# A two-helix minibinder against septation protein SpoVG

The starting design is a 63-residue minibinder that lays two helices across the strands and loops of SpoVG. Nothing here is measured: all structures and effects on binding are computed predictions.

Target sequence: MQITDIKVRKLFNEGPMKAIVSVTFDGQLAVHDIKVIYARDKFFIVMPSRKNPDETYRDIVHPINAQFRGVLESAVVEAYEAALAQQEAEQAQAAAEAKEAEGTATV

Starting design: SLEEFMREMYDLVDRFFSRSDELESLGASEETDKLLTELYSRFSPSMNRLLDRYEKMMEELED

In silico complex, binder last:
């Protein structure tokens, strides 16, 4: 089973929950709502769970061996870091363009 | 409260990492792999319960 795509659906600027991510396996199965958490100086992932009527939570899906969980976690965290770097670059470019537009408007 | 959430989350994370480190110190084996997988399968649901509370609190603060 191979990870074929990772999409960072949402980035959070504050708090321990940093991202919500979707992962596609073998180009055929997408898993949504994987969360990237930062706590105790570590990034880690949390698999999606379902809240049952009795208020208990159970995993919808999870890795069944530690090696694959490690592979998945590393890939998702790398995708988050790339998405964060891209967001920061886009914000810096947008700020620079706004300054240039403001400057040309004062002719 | 946000302070209670952070305390409970850090307590959960500390217990998870402590147990995970113990299991990893035993070395790679089929037995250790099963125990780690069981640990993760308990950790994610517990964390998601806390994260649902956090999301609700943050939605209430957006007013």
């Amino acid at each position: 089973m191979q990870i074929t795509d990772i999409k960072v659906r949402k980035l959070f600027n504050e708090g321990p929950m940093k991202a919500i991510v979707s992962v596609t396996f073998d180009g055929q199965l997408a898993v949504h709502d994987i969360k990237v958490i930062y706590a105790r100086d570590k990034f880690f992932i949390v698999m999606p769970s379902r809240k049952n009527p009795d208020e208990t939570y159970r995993d919808i899906v999870h890795p069944i061996n530690a090696q694959f969980r490690g592979v998945l976690e590393s890939a998702v965290v790398e995708a988050y870091e790339a998405a964060l770097a891209q967001q920061e670059a886009e914000q810096a470019q947008a700020a620079a363009e706004a300054k240039e537009a403001e400057g040309t408007a004062t002719v | 409260s946000l302070e209670e959430f952070m305390r409970e989350m850090y307590d959960l994370v500390d217990r998870f990492f402590s147990r995970s480190d113990e299991l990893e110190s035993l070395g790679a084996s089929e037995e250790t792999d099963k125990l780690l997988t069981e640990l993760y399968s308990r950790f994610s649901p517990s964390m998601n319960r806390l994260l649902d509370r956090y999301e609700k609190m943050m939605e209430e603060l957006e007013d």

On the first helix, Phe5, Met6 and Met9 gather around target Pro16, Val13 and Phe17 cover target Phe44, and Asp14 pairs with target Arg40. The second helix runs from target Ala66 past Val46 to Tyr57 and Met17, with binder Ser44 and Asn48 hydrogen-bonding to the backbone of target Met47.

Each design makes replacements in the template, meaning the best binder so far, and is compared with it.

## Serine 41 to arginine, methionine 47 to tryptophan, arginine 49 to leucine

This design is predicted to bind worse. Binder Trp47 and Leu49 keep their predecessors' partners, but binder Phe43 leaves target Phe44 and binder Ser44 loses its backbone hydrogen bond. The bulky indole may displace its neighbours.

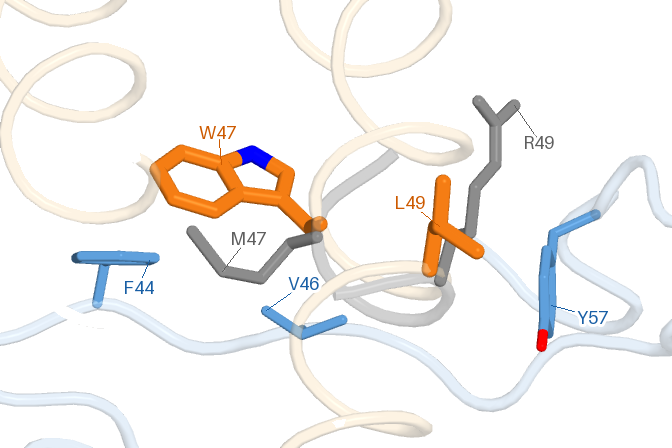
Methionine 47 to tryptophan and arginine 49 to leucine, with old side chains gray, new ones orange, and target Phe44, Val46 and Tyr57 blue. In every panel, a dashed line is a polar contact in that particular model; the text follows the consensus of the predictions, so the two can differ.

## Aspartate 33 to glutamate, serine 41 to glutamate, methionine 47 to leucine, asparagine 48 to methionine

Together these are predicted to be harmful. Both glutamates add hydrogen bonds, but binder Met48 gives up those asparagine makes to target Lys35, Ser49 and the Met47 backbone, plausibly the greater cost.

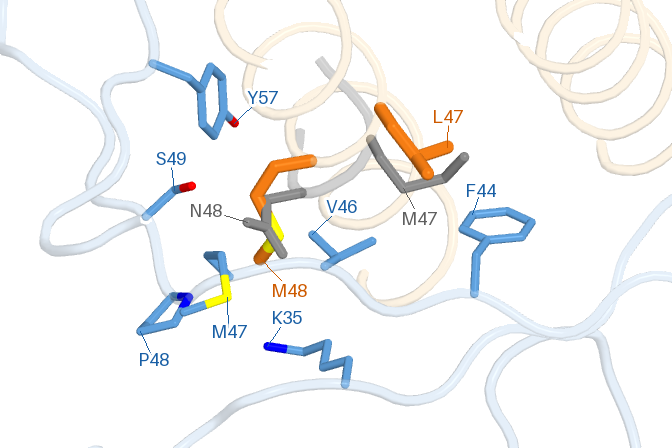
Asparagine 48 to methionine and methionine 47 to leucine, near target Lys35, Phe44, Val46 and Ser49.

## Serine 44 to lysine

The lysine design is predicted to bind far worse, and has no reliable placement. Serine sits close against the target Met47 backbone, where a long, positive side chain probably fits poorly.

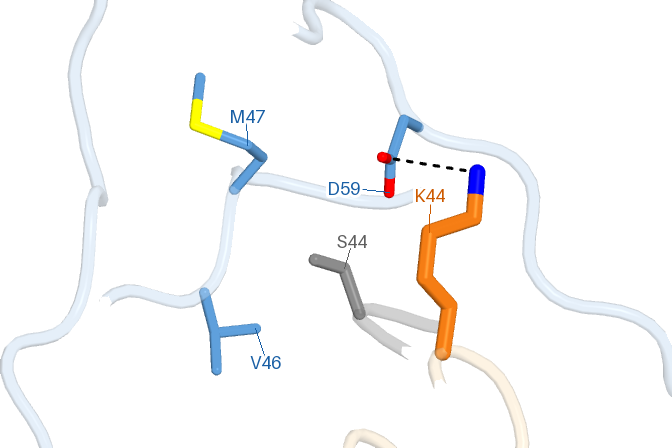
Serine 44 to lysine, beside target Val46, Met47 and Asp59.

## Glutamate 55 to lysine

This charge reversal is predicted to be harmless, with no gain, and is not kept. Contact with target Met17 disappears, suggesting it contributes little.

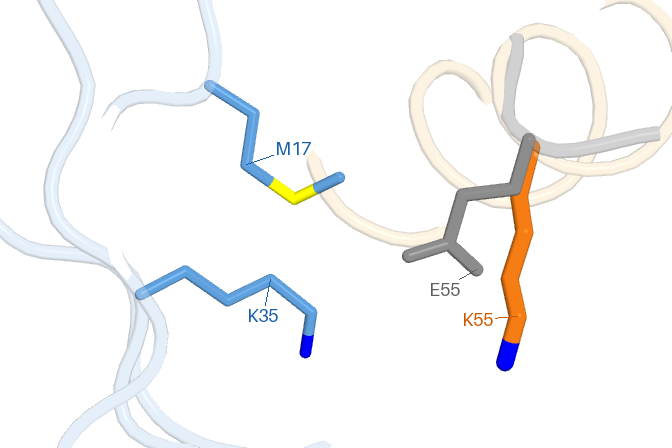
Glutamate 55 to lysine, with target Met17 and Lys35.

## Phenylalanine 5 to histidine, phenylalanine 17 to tryptophan, asparagine 48 to glutamate, glutamate 55 to glutamine

Predicted binding is worse. Binder His5 lets go of target Pro16, while binder Glu48 trades asparagine's hydrogen bonds for a salt bridge to target Lys35. Unlike an amide, a carboxylate cannot donate hydrogen bonds, which may contribute.

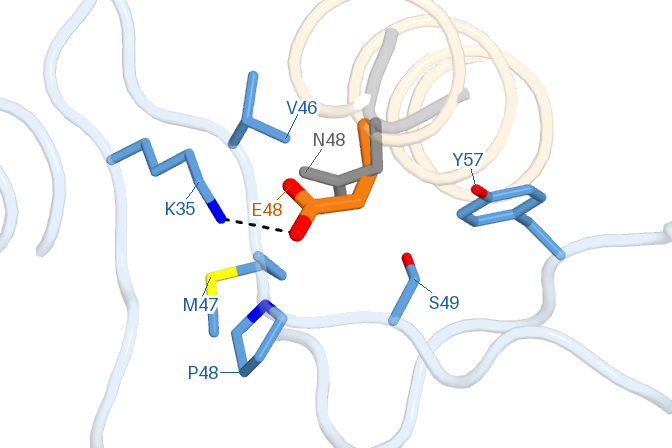
Asparagine 48 to glutamate, among target Lys35, Val46, Ser49 and Tyr57.

## Serine 41 to arginine

Alone, this replacement is predicted to be helpful, and it enters the template. Serine hardly reaches target Asp59 and His62; arginine lies against both, bringing positive charge toward the acid. The first design's setback therefore seems to come from its other replacements.

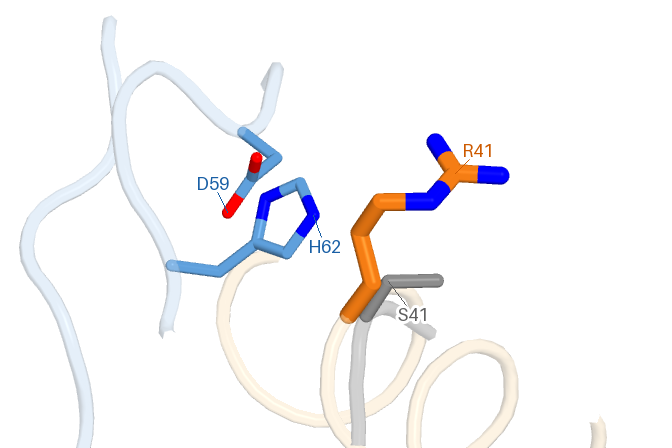
Serine 41 to arginine, with target Asp59 and His62.

## Phenylalanine 5 to histidine, aspartate 14 to asparagine, aspartate 33 to asparagine, phenylalanine 43 to leucine

This combination is predicted to bind far worse. No dependable complex emerges, so the cause is uncertain, though it removes the charge that pairs with target Arg40 and the phenyl rings beside target Pro16 and Phe44.

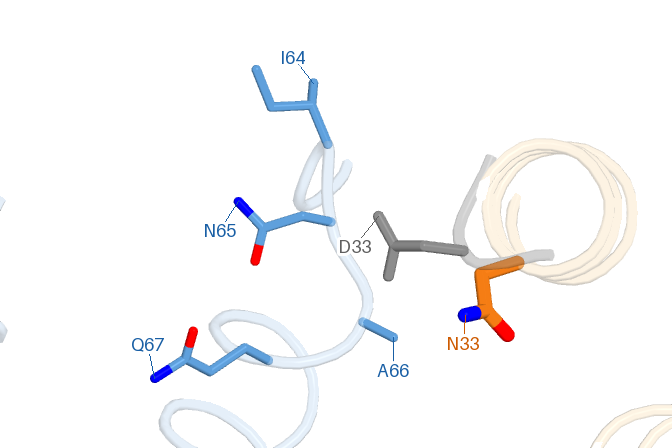
Aspartate 33 to asparagine, overlaid on the template's pose beside target Asn65 and Ala66.

## Lysine 56 to glutamate

Predicted binding is essentially unchanged, and the template stands. The replacement removes a positive charge near target Lys51 but makes no lasting contact, so that repulsion is probably minor.

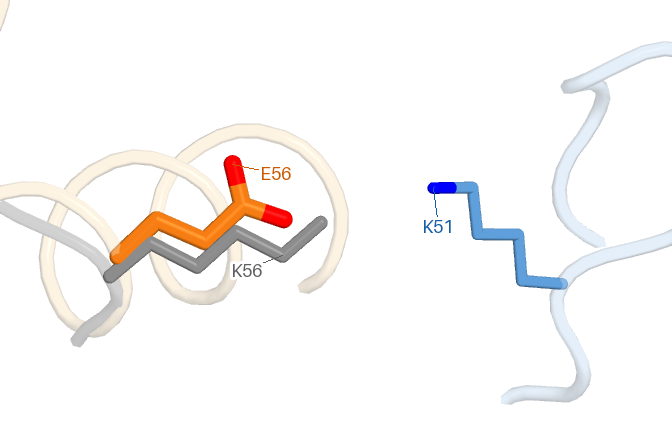
Lysine 56 to glutamate, with target Lys51.

## Methionine 9 to glutamine, aspartate 33 to glutamate, arginine 49 to aspartate

These are predicted to be very harmful, leaving the binder's position unresolved. Glutamine is more polar than methionine and aspartate shorter than arginine, so they may cover target Pro16 and Tyr57 poorly.

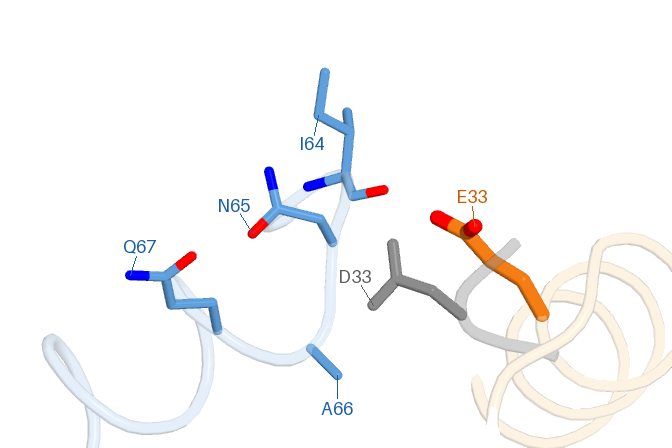
Aspartate 33 to glutamate, near target Asn65, Ala66 and Gln67.

## Methionine 9 to phenylalanine

The design is predicted to bind better and becomes the template. Methionine touches only target Pro16, whereas the ring also reaches target Ile37 and Ala39, apparently filling this hydrophobic patch more completely.

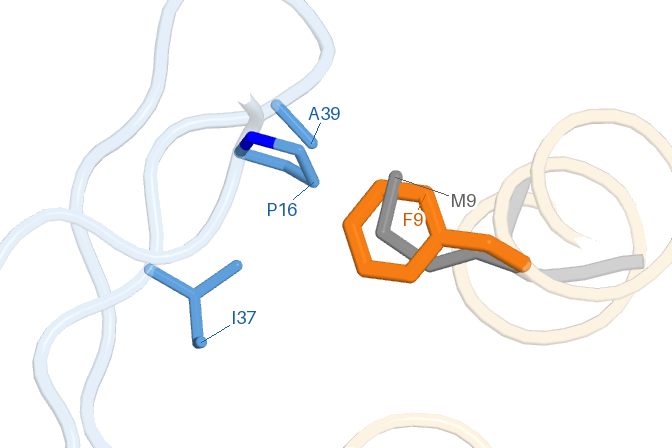
Methionine 9 to phenylalanine, against target Pro16, Ile37 and Ala39.

## Phenylalanine 17 to tryptophan, serine 44 to leucine, leucine 51 to phenylalanine, aspartate 52 to methionine

Worse binding is predicted. The larger side chains at binder positions 17, 44 and 51 touch more of the target, but binder Met52 loses aspartate's hydrogen bond to target Tyr57. Extra bulk may not repay that loss.

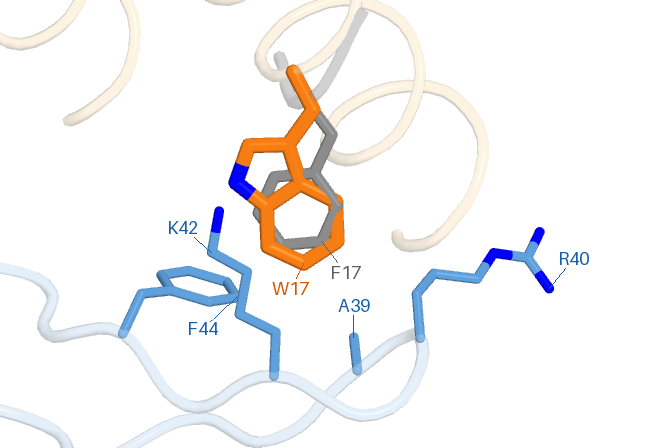
Phenylalanine 17 to tryptophan, with target Ala39, Arg40, Lys42 and Phe44.

## Arginine 41 to asparagine

This single replacement is predicted to be very harmful. The shorter, neutral asparagine still meets target His62 but not Asp59, which suggests that arginine's reach and charge matter.

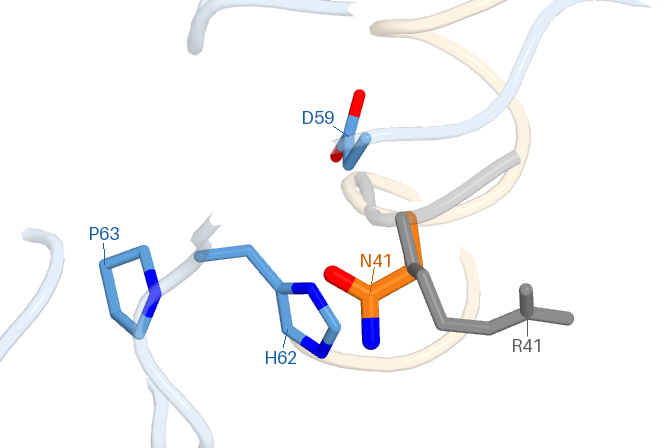
Arginine 41 to asparagine, near target Asp59, His62 and Pro63.

## Tyrosine 10 to aspartate, phenylalanine 17 to methionine, aspartate 33 to tyrosine, arginine 41 to histidine

The result is predicted to bind far worse. Binder Asp10 gains a salt bridge to target Arg40, and binder His41 hydrogen-bonds to target Asp59 and His62. Losing the arginine, aromatic cover on the first helix and the bond to the target Ala66 backbone may outweigh these gains.

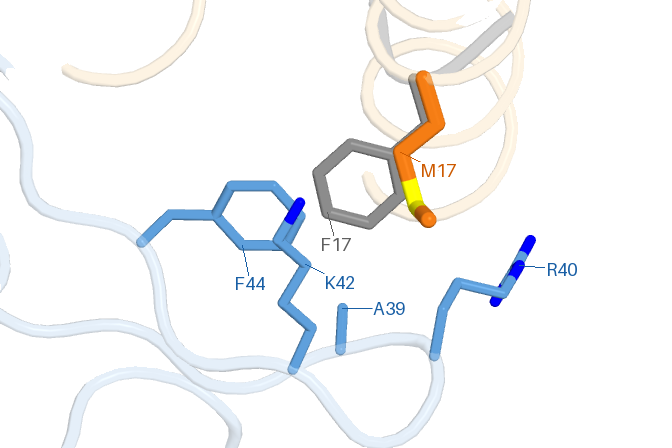
Phenylalanine 17 to methionine, beside target Arg40, Lys42 and Phe44.

## Glutamate 24 to lysine

This replacement is predicted to be neutral, leaving the template as it is. Neither side chain steadily touches the target.

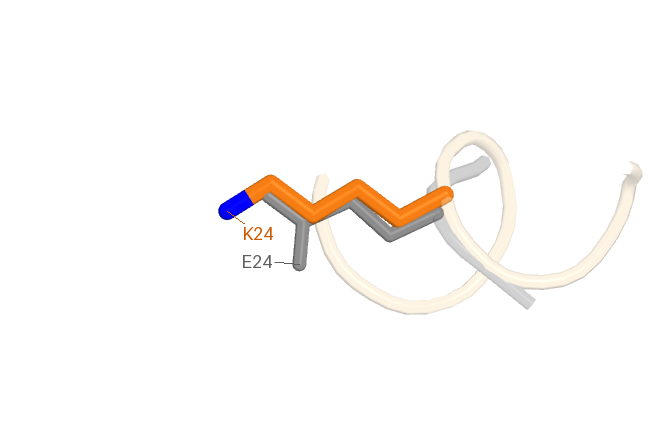
Glutamate 24 to lysine, with no target residue close enough to draw.

## Phenylalanine 9 to tyrosine, arginine 41 to histidine, proline 45 to aspartate

Binding is predicted to be far worse. Binder Tyr9 adds a hydrogen bond to the target Tyr38 backbone, but binder His41 misses target His62. Binder Asp45 also places an acid beside target Asp59 just as arginine's charge is removed, a likely repulsion.

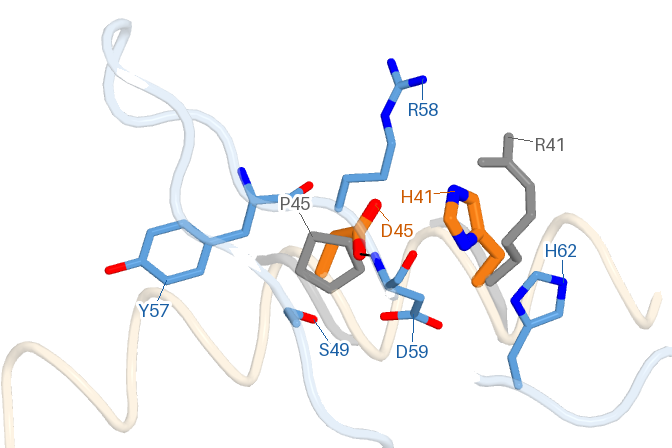
Proline 45 to aspartate and arginine 41 to histidine, with target Tyr57, Arg58, Asp59 and His62.

## Glutamate 24 to lysine, threonine 37 to valine, serine 44 to aspartate, glutamate 55 to glutamine

This set is predicted to be helpful, and all four carry forward. Where the template's serine only grazes the surface, binder Asp44 hydrogen-bonds to the target Met47 backbone and forms a salt bridge with target Arg69, despite lying near target Asp59. That is a plausible source of the gain, though it is not isolated: binder Val37 also shifts from target Ile64 to Asn65, and binder Arg41 now pairs its charge with target Asp59.

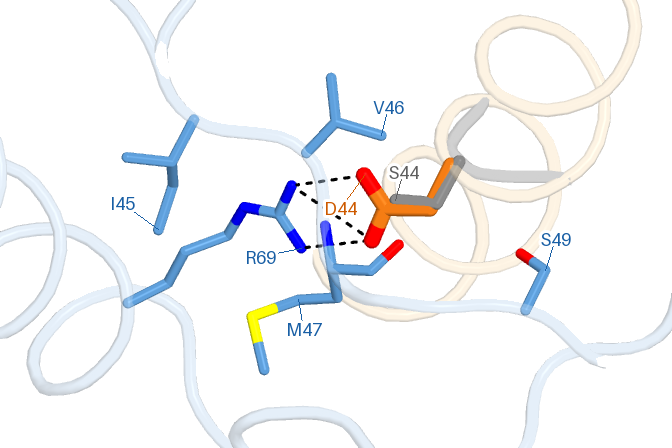
Serine 44 to aspartate, with target Val46, Met47 and Arg69.

## Phenylalanine 5 to threonine, proline 45 to valine, methionine 47 to alanine

The design is predicted to bind better, and all three are kept. Binder Val45 adds target Arg58 to proline's partners, and removing a mid-helix proline may steady the helix. Binder Ala47 still meets target Val46. Binder Thr5 leaves target Pro16 as binder Met6 returns to it, and binder Arg41 loses its salt bridge but stays in contact. The individual contributions cannot be separated.

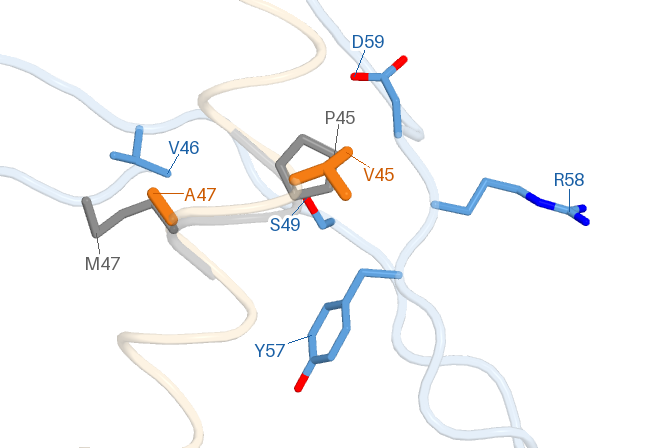
Proline 45 to valine and methionine 47 to alanine, near target Val46, Tyr57, Arg58 and Asp59.

## The final design

This last template is the best overall and is predicted to bind far better than the start, with a confidently modelled interface. It carries Thr5, Phe9, Lys24, Val37, Arg41, Asp44, Val45, Ala47 and Gln55.

Final sequence: SLEETMREFYDLVDRFFSRSDELKSLGASEETDKLLVELYRRFDVSANRLLDRYQKMMEELED

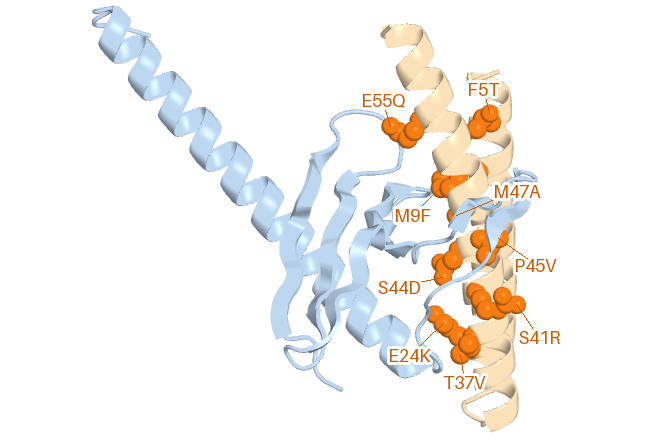
The final complex, with the target pale blue, the binder pale orange and side chains that differ from the start as orange spheres.

## What SpoVG wants from a binder

The predictions most clearly favor phenylalanine at binder position 9, over target Pro16 and Ile37, and arginine at 41, against target Asp59 and His62. Grouped replacements also support aspartate at 44 facing target Arg69, valine at 45 and a small residue at 47.

The favored designs retain aromatic binder Tyr10, Phe17 and Phe43 around target Ala39 and Phe44, along with the polar links from binder Asp14, Asp33, Asn48 and Asp52, though none of these is tested alone. Charge at binder positions 24, 55 and 56 appears to matter little.

The predictions disfavor lysine at binder position 44 and asparagine at 41. Less certainly, they also disfavor histidine at 41, an acid at 45, tryptophan at 47, and giving up the hydrogen bonds at 48 or 52.